# Side-chain changes in an antibody Fv designed against Halanaerobium FlgN

Target, FlgN from Halanaerobium: MKDLFKLYQKLKSLTKAEADLIEAGDFDILQEKLASKNEVIAEIDKVEQEDYFAQLALSLTKDELQQKKTKLHNLLKEIAELQAQNMQELEEKKKENKERMISLYSREKSIKGYLNSDKYEAKFFDQKS

Starting Fv: VH: QVQLVQSGAEVKKPGSSVKVSCKASGYTSTNYDISWVRQAPGQGLEYLGYISFRFGVTNYNDKFKGRVTITADKSTSTAYMELSSLRSEDTAVYYCARNVYTARGYLTDVWGQGTMVTVSS VL: DVVMTQSPLSLPVTLGQPASISCRSSQSLVDSSGDTSLYWFQQRPGQSPRRLIYKVSNRDSGVPDRFSGSGSGTDFTLKISRVEAEDVGVYYCMQNLEDLWTFGQGTKLEIK

Backbone model:
Amino acid sequence: MKDLFKLYQKLKSLTKAEADLIEAGDFDILQEKLASKNEVIAEIDKVEQEDYFAQLALSLTKDELQQKKTKLHNLLKEIAELQAQNMQELEEKKKENKERMISLYSREKSIKGYLNSDKYEAKFFDQKS
Amino acid sequence: QVQLVQSGAEVKKPGSSVKVSCKASGYTSTNYDISWVRQAPGQGLEYLGYISFRFGVTNYNDKFKGRVTITADKSTSTAYMELSSLRSEDTAVYYCARNVYTARGYLTDVWGQGTMVTVSS
Amino acid sequence: DVVMTQSPLSLPVTLGQPASISCRSSQSLVDSSGDTSLYWFQQRPGQSPRRLIYKVSNRDSGVPDRFSGSGSGTDFTLKISRVEAEDVGVYYCMQNLEDLWTFGQGTKLEIK
Repeated sequence: MKDLFKLYQKLKSLTKAEADLIEAGDFDILQEKLASKNEVIAEIDKVEQEDYFAQLALSLTKDELQQKKTKLHNLLKEIAELQAQNMQELEEKKKENKERMISLYSREKSIKGYLNSDKYEAKFFDQKS
Repeated sequence: QVQLVQSGAEVKKPGSSVKVSCKASGYTSTNYDISWVRQAPGQGLEYLGYISFRFGVTNYNDKFKGRVTITADKSTSTAYMELSSLRSEDTAVYYCARNVYTARGYLTDVWGQGTMVTVSS
Repeated sequence: DVVMTQSPLSLPVTLGQPASISCRSSQSLVDSSGDTSLYWFQQRPGQSPRRLIYKVSNRDSGVPDRFSGSGSGTDFTLKISRVEAEDVGVYYCMQNLEDLWTFGQGTKLEIK
């Protein structure tokens, strides 16, 4: 069973790298990073469908399981905050590169769906500027 | 539209326990947290803790450690806060609030109406 | 333990005039990522609290432009450029640095 914490850490690293690429205006490399991010999201989805915490409960104490859940929860909050910073930076650059940036970020609908798995949260990500 | 509906007011004796419910409606996702906050009459806000529906994780304010238990029933979209060994200073309005993970960050989008808990002999 | 201190605790204001509320923390609210975990809440009379500002200066959706937040480190300010009747209520600063919310005492804003 793959380590869900490591997958979330990789997602965080990719999201941080996006911020640097957006600031630098390096949108070709950003496109490659978005593809890598989507692959990580797909793997996270697969691991979560395998009832990950029930499997962990077979080998962990109640306190150990609680600690792992808390770390994952905090990591998801951090990723959401980093994503928000990236979206804000993109809005600031939209006059210069609007069409390309919208195209690149439409591919991140997978992470928006992962961060919120219902139609209410999709409205926030799918809104056009 | 999303609403948090809390259980009705309660009058309790010292030493007893109270369990307040908070039902989320208008959502089908479990990708959110429920936080609990209380407010004594004429006083400010005090945080109790939260539960994450996505991960099933809880965290409590250490001031209440051992007295507060926060649980959730995903099938009814309901969170519960139980406070034990009640004292008169636990008299307060208890609020639940929902936090969601969004592209604009981790945000509170709705509060419950509050539940008055009165502790008196 | 982080202590959040607001001033003033009572703030009578004339309609259309500015209002300013200070919040000071006992320690820096800057986290390991460089973000500052400072928030502002409004509680209108008889209502549940509502978050106005997150991360020092960012307005929540639907918060009027007349609200602005500023500050850094340990000293923070909420400003209302022109007070309106619906702004009456209690304003709280809050920190969430270590996954534990701590509120200031509250500032009661009233119309003179």

Binder residues carry the prefix H: (heavy chain) or L: (light chain), and target residues have none. Numbering is sequential along each chain and follows no antibody scheme.

The site is a helical surface of FlgN. In the starting model, heavy-chain residues surround H73, H:F55 reaches the hydrophobic F53, L72 and L76, and salt bridges join H:R54 to E48, L:D99 to K77 and L:K55 to E81. None of these binders has been made or assayed, so all structures and outcomes are predictions.

## H:Y27→W and H:G56→D

In silico, H:Y27→W with H:G56→D far outperforms the starting design. H:Y27 in CDR-H1 only grazes D118, and tryptophan finds no lasting contact. In CDR-H2, H:D56 adds a faint contact with K69 to the glycine's with Q66. The binder repositions, letting H:D33 pair with K77 and H:R54 lie against L76, although L:D31 approaches the like-charged E78. The benefit may therefore be indirect, and neither change can be credited alone. This variant becomes the current lead.

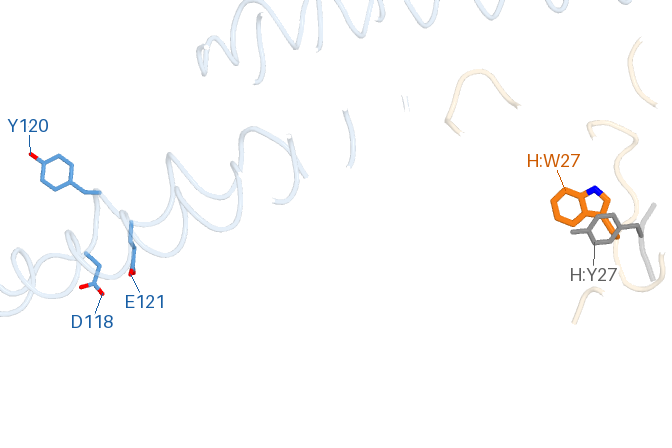
H:Y27→W near D118, Y120 and E121, with the old side chain gray, the new one orange and target residues blue. Only one of the repeated predictions is pictured each time, with dashes for its possible hydrogen bonds; only those that persist from model to model count as bonds in the text.

## H:G105→V and L:K55→N

The pair H:G105→V and L:K55→N scores far below the current lead. H:G105 in CDR-H3 brushes A80 and Q83, whereas valine has no stable partner. In CDR-L2, asparagine reduces the salt bridge with E81 to a neutral hydrogen bond. The H:D33–K77 bridge also disappears. Lost charge pairing and added loop bulk may both contribute.

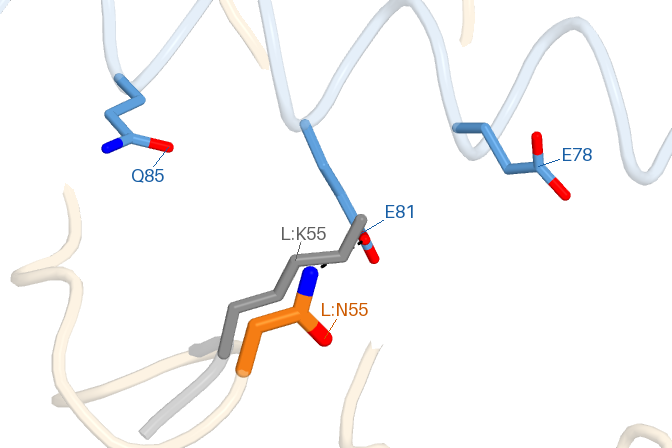
L:K55→N with E78, E81 and Q85.

## H:Y101→E

H:Y101→E is predicted to be severely damaging. This CDR-H3 tyrosine rests against K77 and A80, and with glutamate the binder has no reliable placement. A charge complementary to K77 apparently cannot replace the ring's broad packing surface.

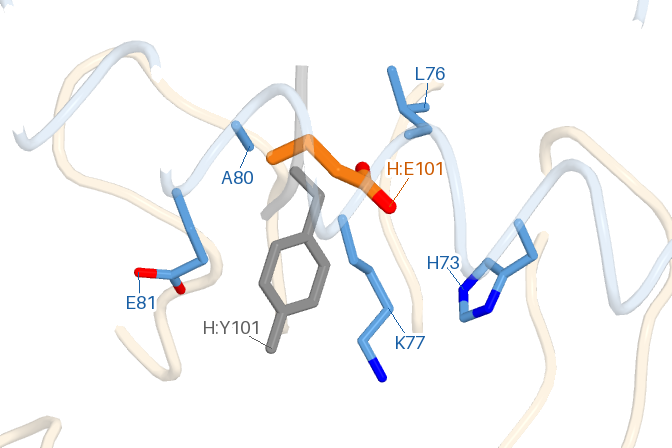
H:Y101→E with H73, L76, K77, A80 and E81.

## H:Y101→N

H:Y101→N underperforms the current lead by a wide margin in silico. Tyrosine's packing against K77 and A80 gives way to an uncertain binding mode. Asparagine is neutral, which suggests that losing the large aromatic side chain is harmful even without an added charge.

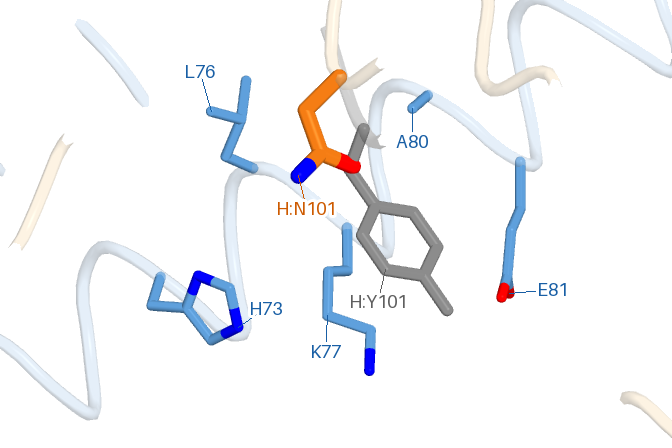
H:Y101→N beside H73, L76, K77, A80 and E81.

## H:G105→A

The H:G105→A variant scores below the current lead. Alanine loses glycine's light contacts with A80 and Q83, and the binder shifts, breaking the H:Y50–H73 hydrogen bond and lifting H:Y101 off A80. Since even a methyl group carries a cost, the loop may depend on glycine's small size or backbone freedom.

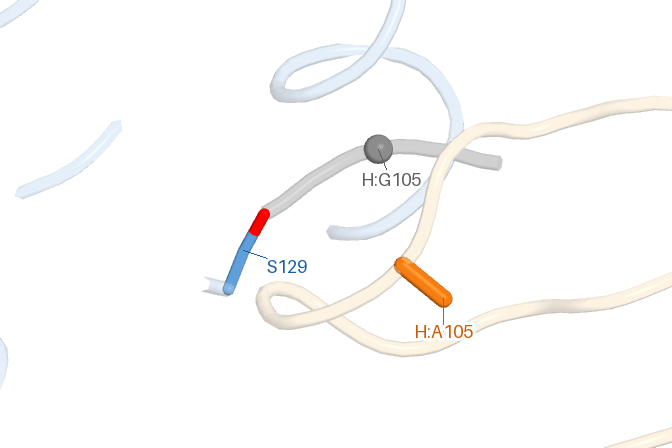
H:G105→A near S129, with the earlier binder superimposed on the new pose.

## H:S52→Y, H:Y101→N and H:Y106→L

Together, H:S52→Y, H:Y101→N and H:Y106→L are predicted to be highly damaging. In the current lead, H:S52 touches H73, H:Y101 covers K77 and A80, and H:Y106 covers A80 and A84. The variant cannot be placed with confidence. H:Y101→N is already very costly alone, so little can be inferred about the other two changes.

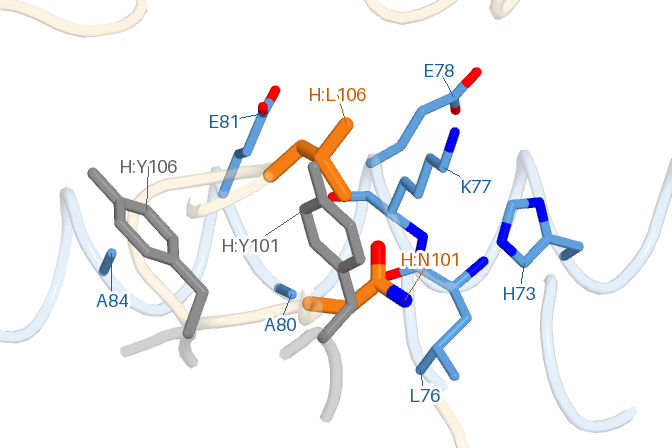
H:Y101→N and H:Y106→L laid onto the earlier pose, near H73, K77, A80 and A84.

## H:D33→E

H:D33→E underperforms the current lead in silico. At this CDR-H1 position, glutamate retains the hydrogen bond to H73 and the salt bridge to K77 but no longer packs against the histidine. The binder moves, and H:A103 leaves I41. The extra methylene probably preserves the polar contacts at the expense of fit.

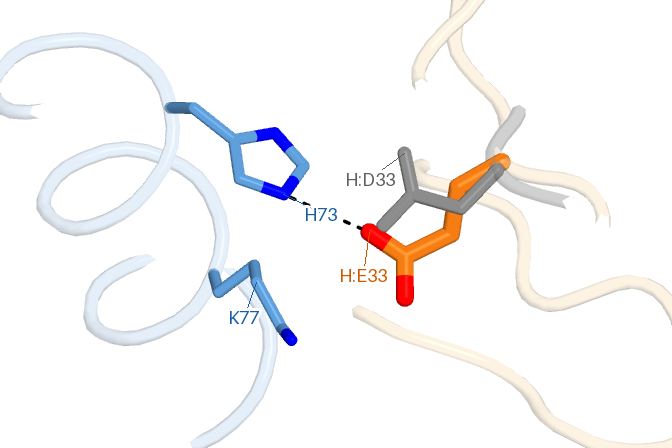
H:D33→E with H73 and K77.

## H:S52→R and L:Y54→F

A variant carrying H:S52→R and L:Y54→F scores far below the current lead. Beforehand, H:S52 sits against H73, while the framework residue L:Y54 contacts E81 and Q85 and hydrogen-bonds to the Q85 backbone. Afterward, no dependable complex emerges. Arginine may crowd H73, and phenylalanine lacks the hydrogen-bonding hydroxyl, but these effects cannot be separated.

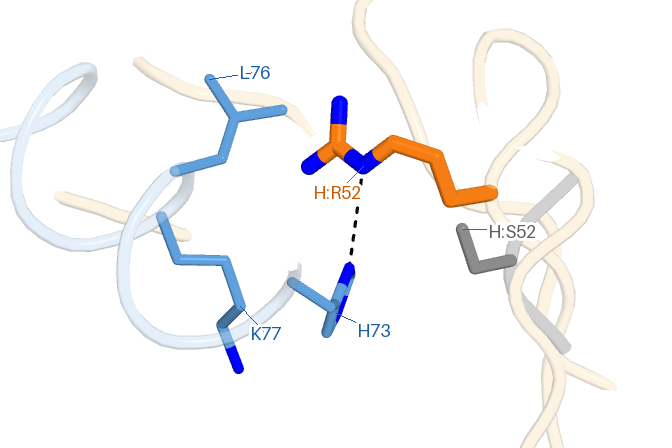
H:S52→R with H73, L76 and K77.

## H:Y101→Q

H:Y101→Q is predicted to be strongly damaging. Without the ring that lies on K77 and A80, the binder's position is again unresolved. Glutamine is neutral and longer than asparagine, so the three replacements together point to a need for aromatic bulk that polar reach does not meet.

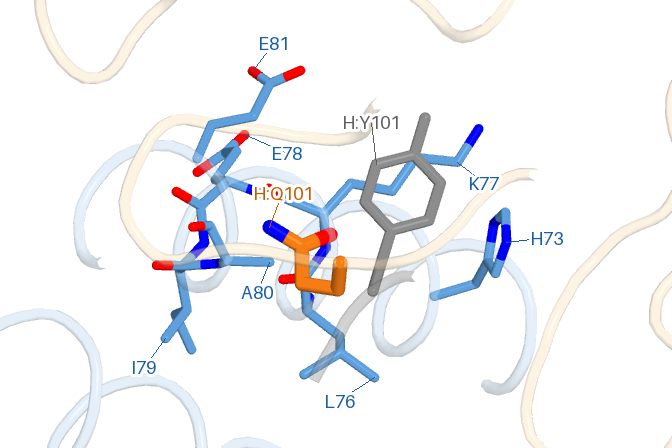
H:Y101→Q laid onto the earlier pose, near H73, L76, K77 and A80.

## H:Y106→I and L:W101→E

Combining H:Y106→I with L:W101→E gives a variant that underperforms the current lead in silico. Isoleucine keeps the contact with A80 and trades A84 for E81, while the shifted binder loses the H:D33–K77 bridge and the H:A103–I41 contact. In CDR-L3, neither L:W101 nor its replacement steadily touches FlgN, so any effect there is probably on the Fv's own structure. Either change could be responsible.

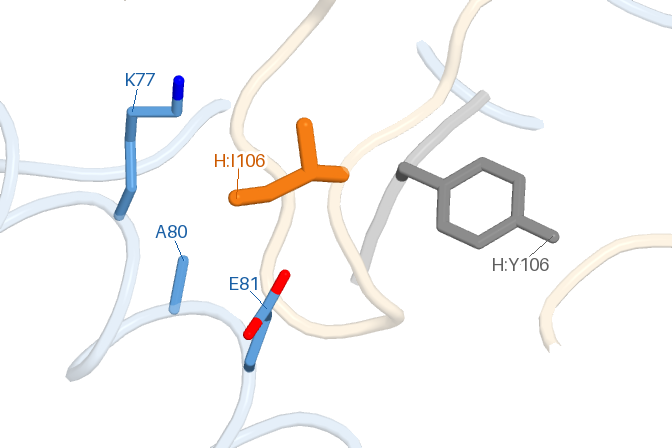
H:Y106→I near K77, A80 and E81, with the earlier binder superimposed on the new pose.

## H:Y50→L, H:F55→V and L:K55→N

With H:Y50→L, H:F55→V and L:K55→N, the design scores far below the current lead. Leucine still touches H73 but cannot hydrogen-bond to it. Valine keeps L72 and H73 but falls short of F53 and L76, and asparagine scarcely reaches E81. New interactions in the shifted complex, including an H:D56–K69 salt bridge, apparently do not offset these combined losses.

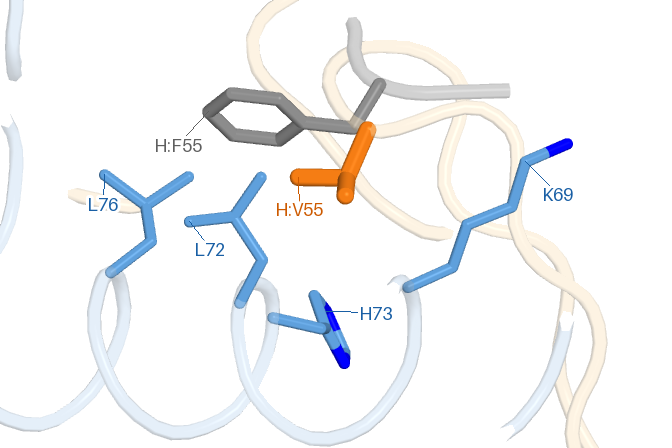
H:F55→V near K69, L72, H73 and L76, with the earlier binder superimposed on the new pose.

## H:V57→E

H:V57→E is predicted to be very damaging. The CDR-H2 valine lies against Q66 and K69, whereas glutamate contacts K69 and T70 and hydrogen-bonds to T70 and H73. The accompanying shift separates H:D33 from K77, H:R54 from Y8 and H:Y101 from A80. Accommodating a longer, charged side chain seems to cost more than its new hydrogen bonds return.

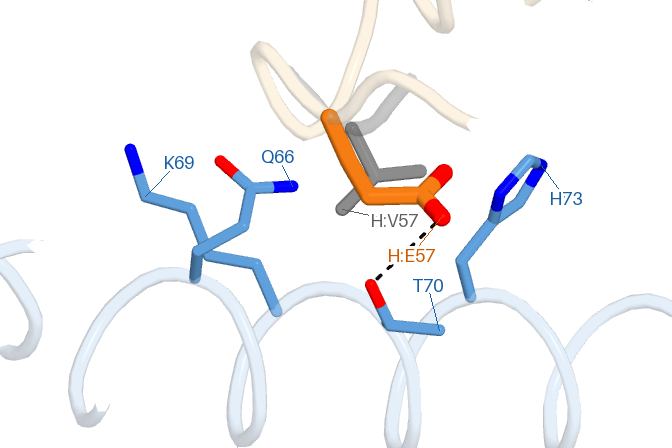
H:V57→E near Q66, K69, T70 and H73, with the earlier binder superimposed on the new pose.

## H:A103→S

H:A103→S is predicted to be tolerated, scoring about level with the current lead. In CDR-H3, alanine's hydrophobic contact with I41 gives way to a glancing one between serine and Q83. As the binder moves, new packing of H:V57 on T70 and H:Y106 on K77 may balance losses that include the H:D33–K77 bridge. The change is not carried forward.

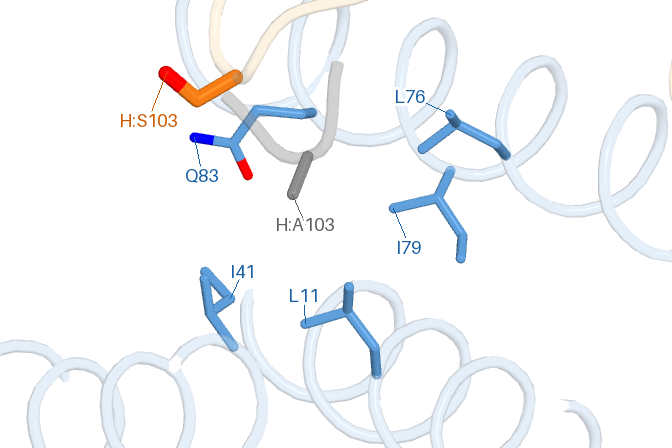
H:A103→S with L11, I41, L76, I79 and Q83.

## H:D33→T

H:D33→T outperforms the current lead in silico. Threonine stays against H73 but gives up the hydrogen bond to it and the salt bridge to K77. H73 also loses its hydrogen bond with H:Y50 and its contact with H:S52. In exchange, H:F55 reaches Y8, H:D56 gains a backbone hydrogen bond with K69, and H:R104 bonds to N38. Taken with the glutamate result, this suggests that compactness matters more here than charge. The change joins the current lead.

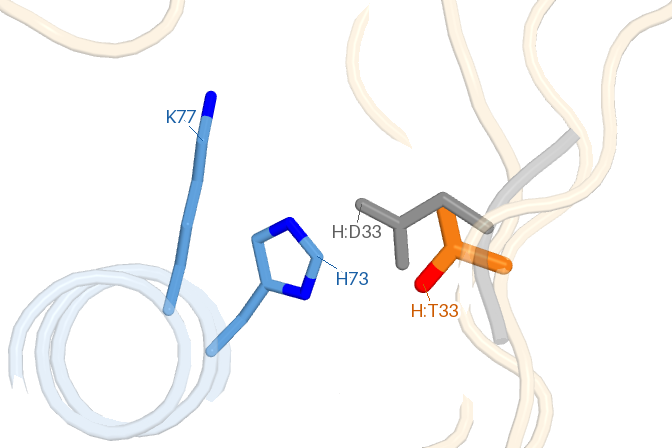
H:D33→T with H73 and K77.

## H:N99→S, H:R104→S and L:D35→L

The combination of H:N99→S, H:R104→S and L:D35→L is predicted to be advantageous over the current lead. Neither H:N99 nor H:S99 holds a target contact, and H:S104 only skims A84, forfeiting the arginine's bond to N38. In CDR-L1, aspartate's marginal contacts with K16 and L82 give way to leucine packing against E81 and L82. The binder resettles, with H:T33 leaving H73 and H:Y101 moving onto it from K77 and A80. Replacing an acid with a hydrophobic group beside E81 and L82 plausibly helps, though no variant isolates it. All three changes are kept.

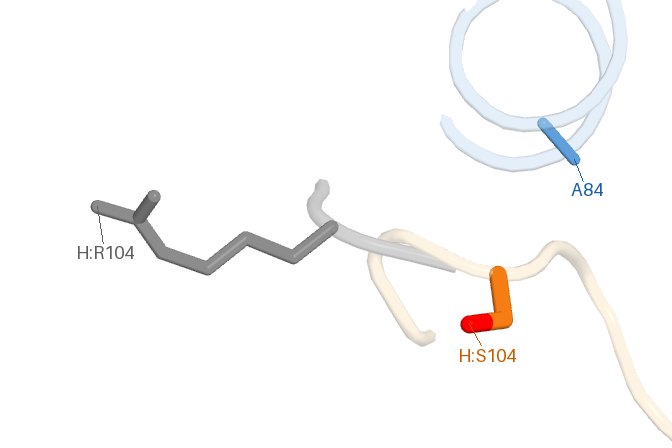
H:R104→S near A84, with the earlier binder superimposed on the new pose.

## The final design

The best design carries H:Y27→W, H:D33→T, H:G56→D, H:N99→S, H:R104→S and L:D35→L. It scores far above the start, and its interface is predicted with confidence.

Final Fv: VH: QVQLVQSGAEVKKPGSSVKVSCKASGWTSTNYTISWVRQAPGQGLEYLGYISFRFDVTNYNDKFKGRVTITADKSTSTAYMELSSLRSEDTAVYYCARSVYTASGYLTDVWGQGTMVTVSS VL: DVVMTQSPLSLPVTLGQPASISCRSSQSLVDSSGLTSLYWFQQRPGQSPRRLIYKVSNRDSGVPDRFSGSGSGTDFTLKISRVEAEDVGVYYCMQNLEDLWTFGQGTKLEIK

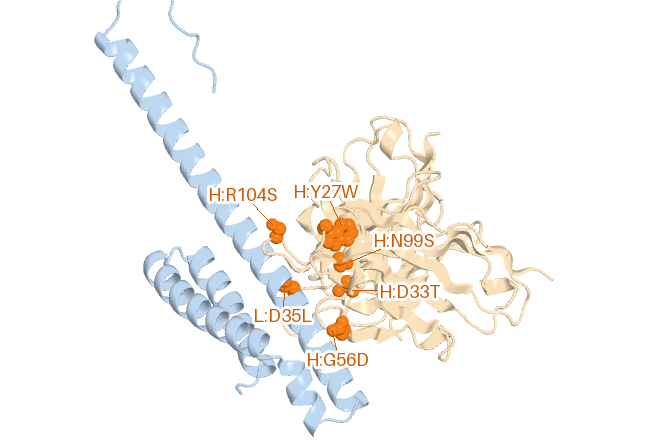
The whole final complex, with FlgN pale blue, the binder pale orange and side chains that differ from the start as orange spheres.

## What the predictions favor

The predictions favor aromatic packing around H73. H:Y50, H:F55, H:Y101 and H:Y106 all touch it in the final model, and H:F55 extends over Y8, F53, L72 and L76. The evidence is clearest for H:Y101, since the other rings are replaced only in combination. A compact residue is preferred at H:33, valine over glutamate at H:57, and glycine at H:105.

Around this core, the favored design keeps the positive H:R54 and L:K55 opposite E48 and E81, and sets the hydrophobic L:L35 against L82. Polar residues line the rim, with H:N59 bonding to T70, L:S32 to K12 and E78, and L:N58 to Q85 and Q88.

The models argue against acids or amides at H:101, added bulk at H:105, glutamate at H:33 or H:57 and, less certainly, large residues at H:52. They favor preserving the overall fit above adding or keeping any one hydrogen bond or salt bridge.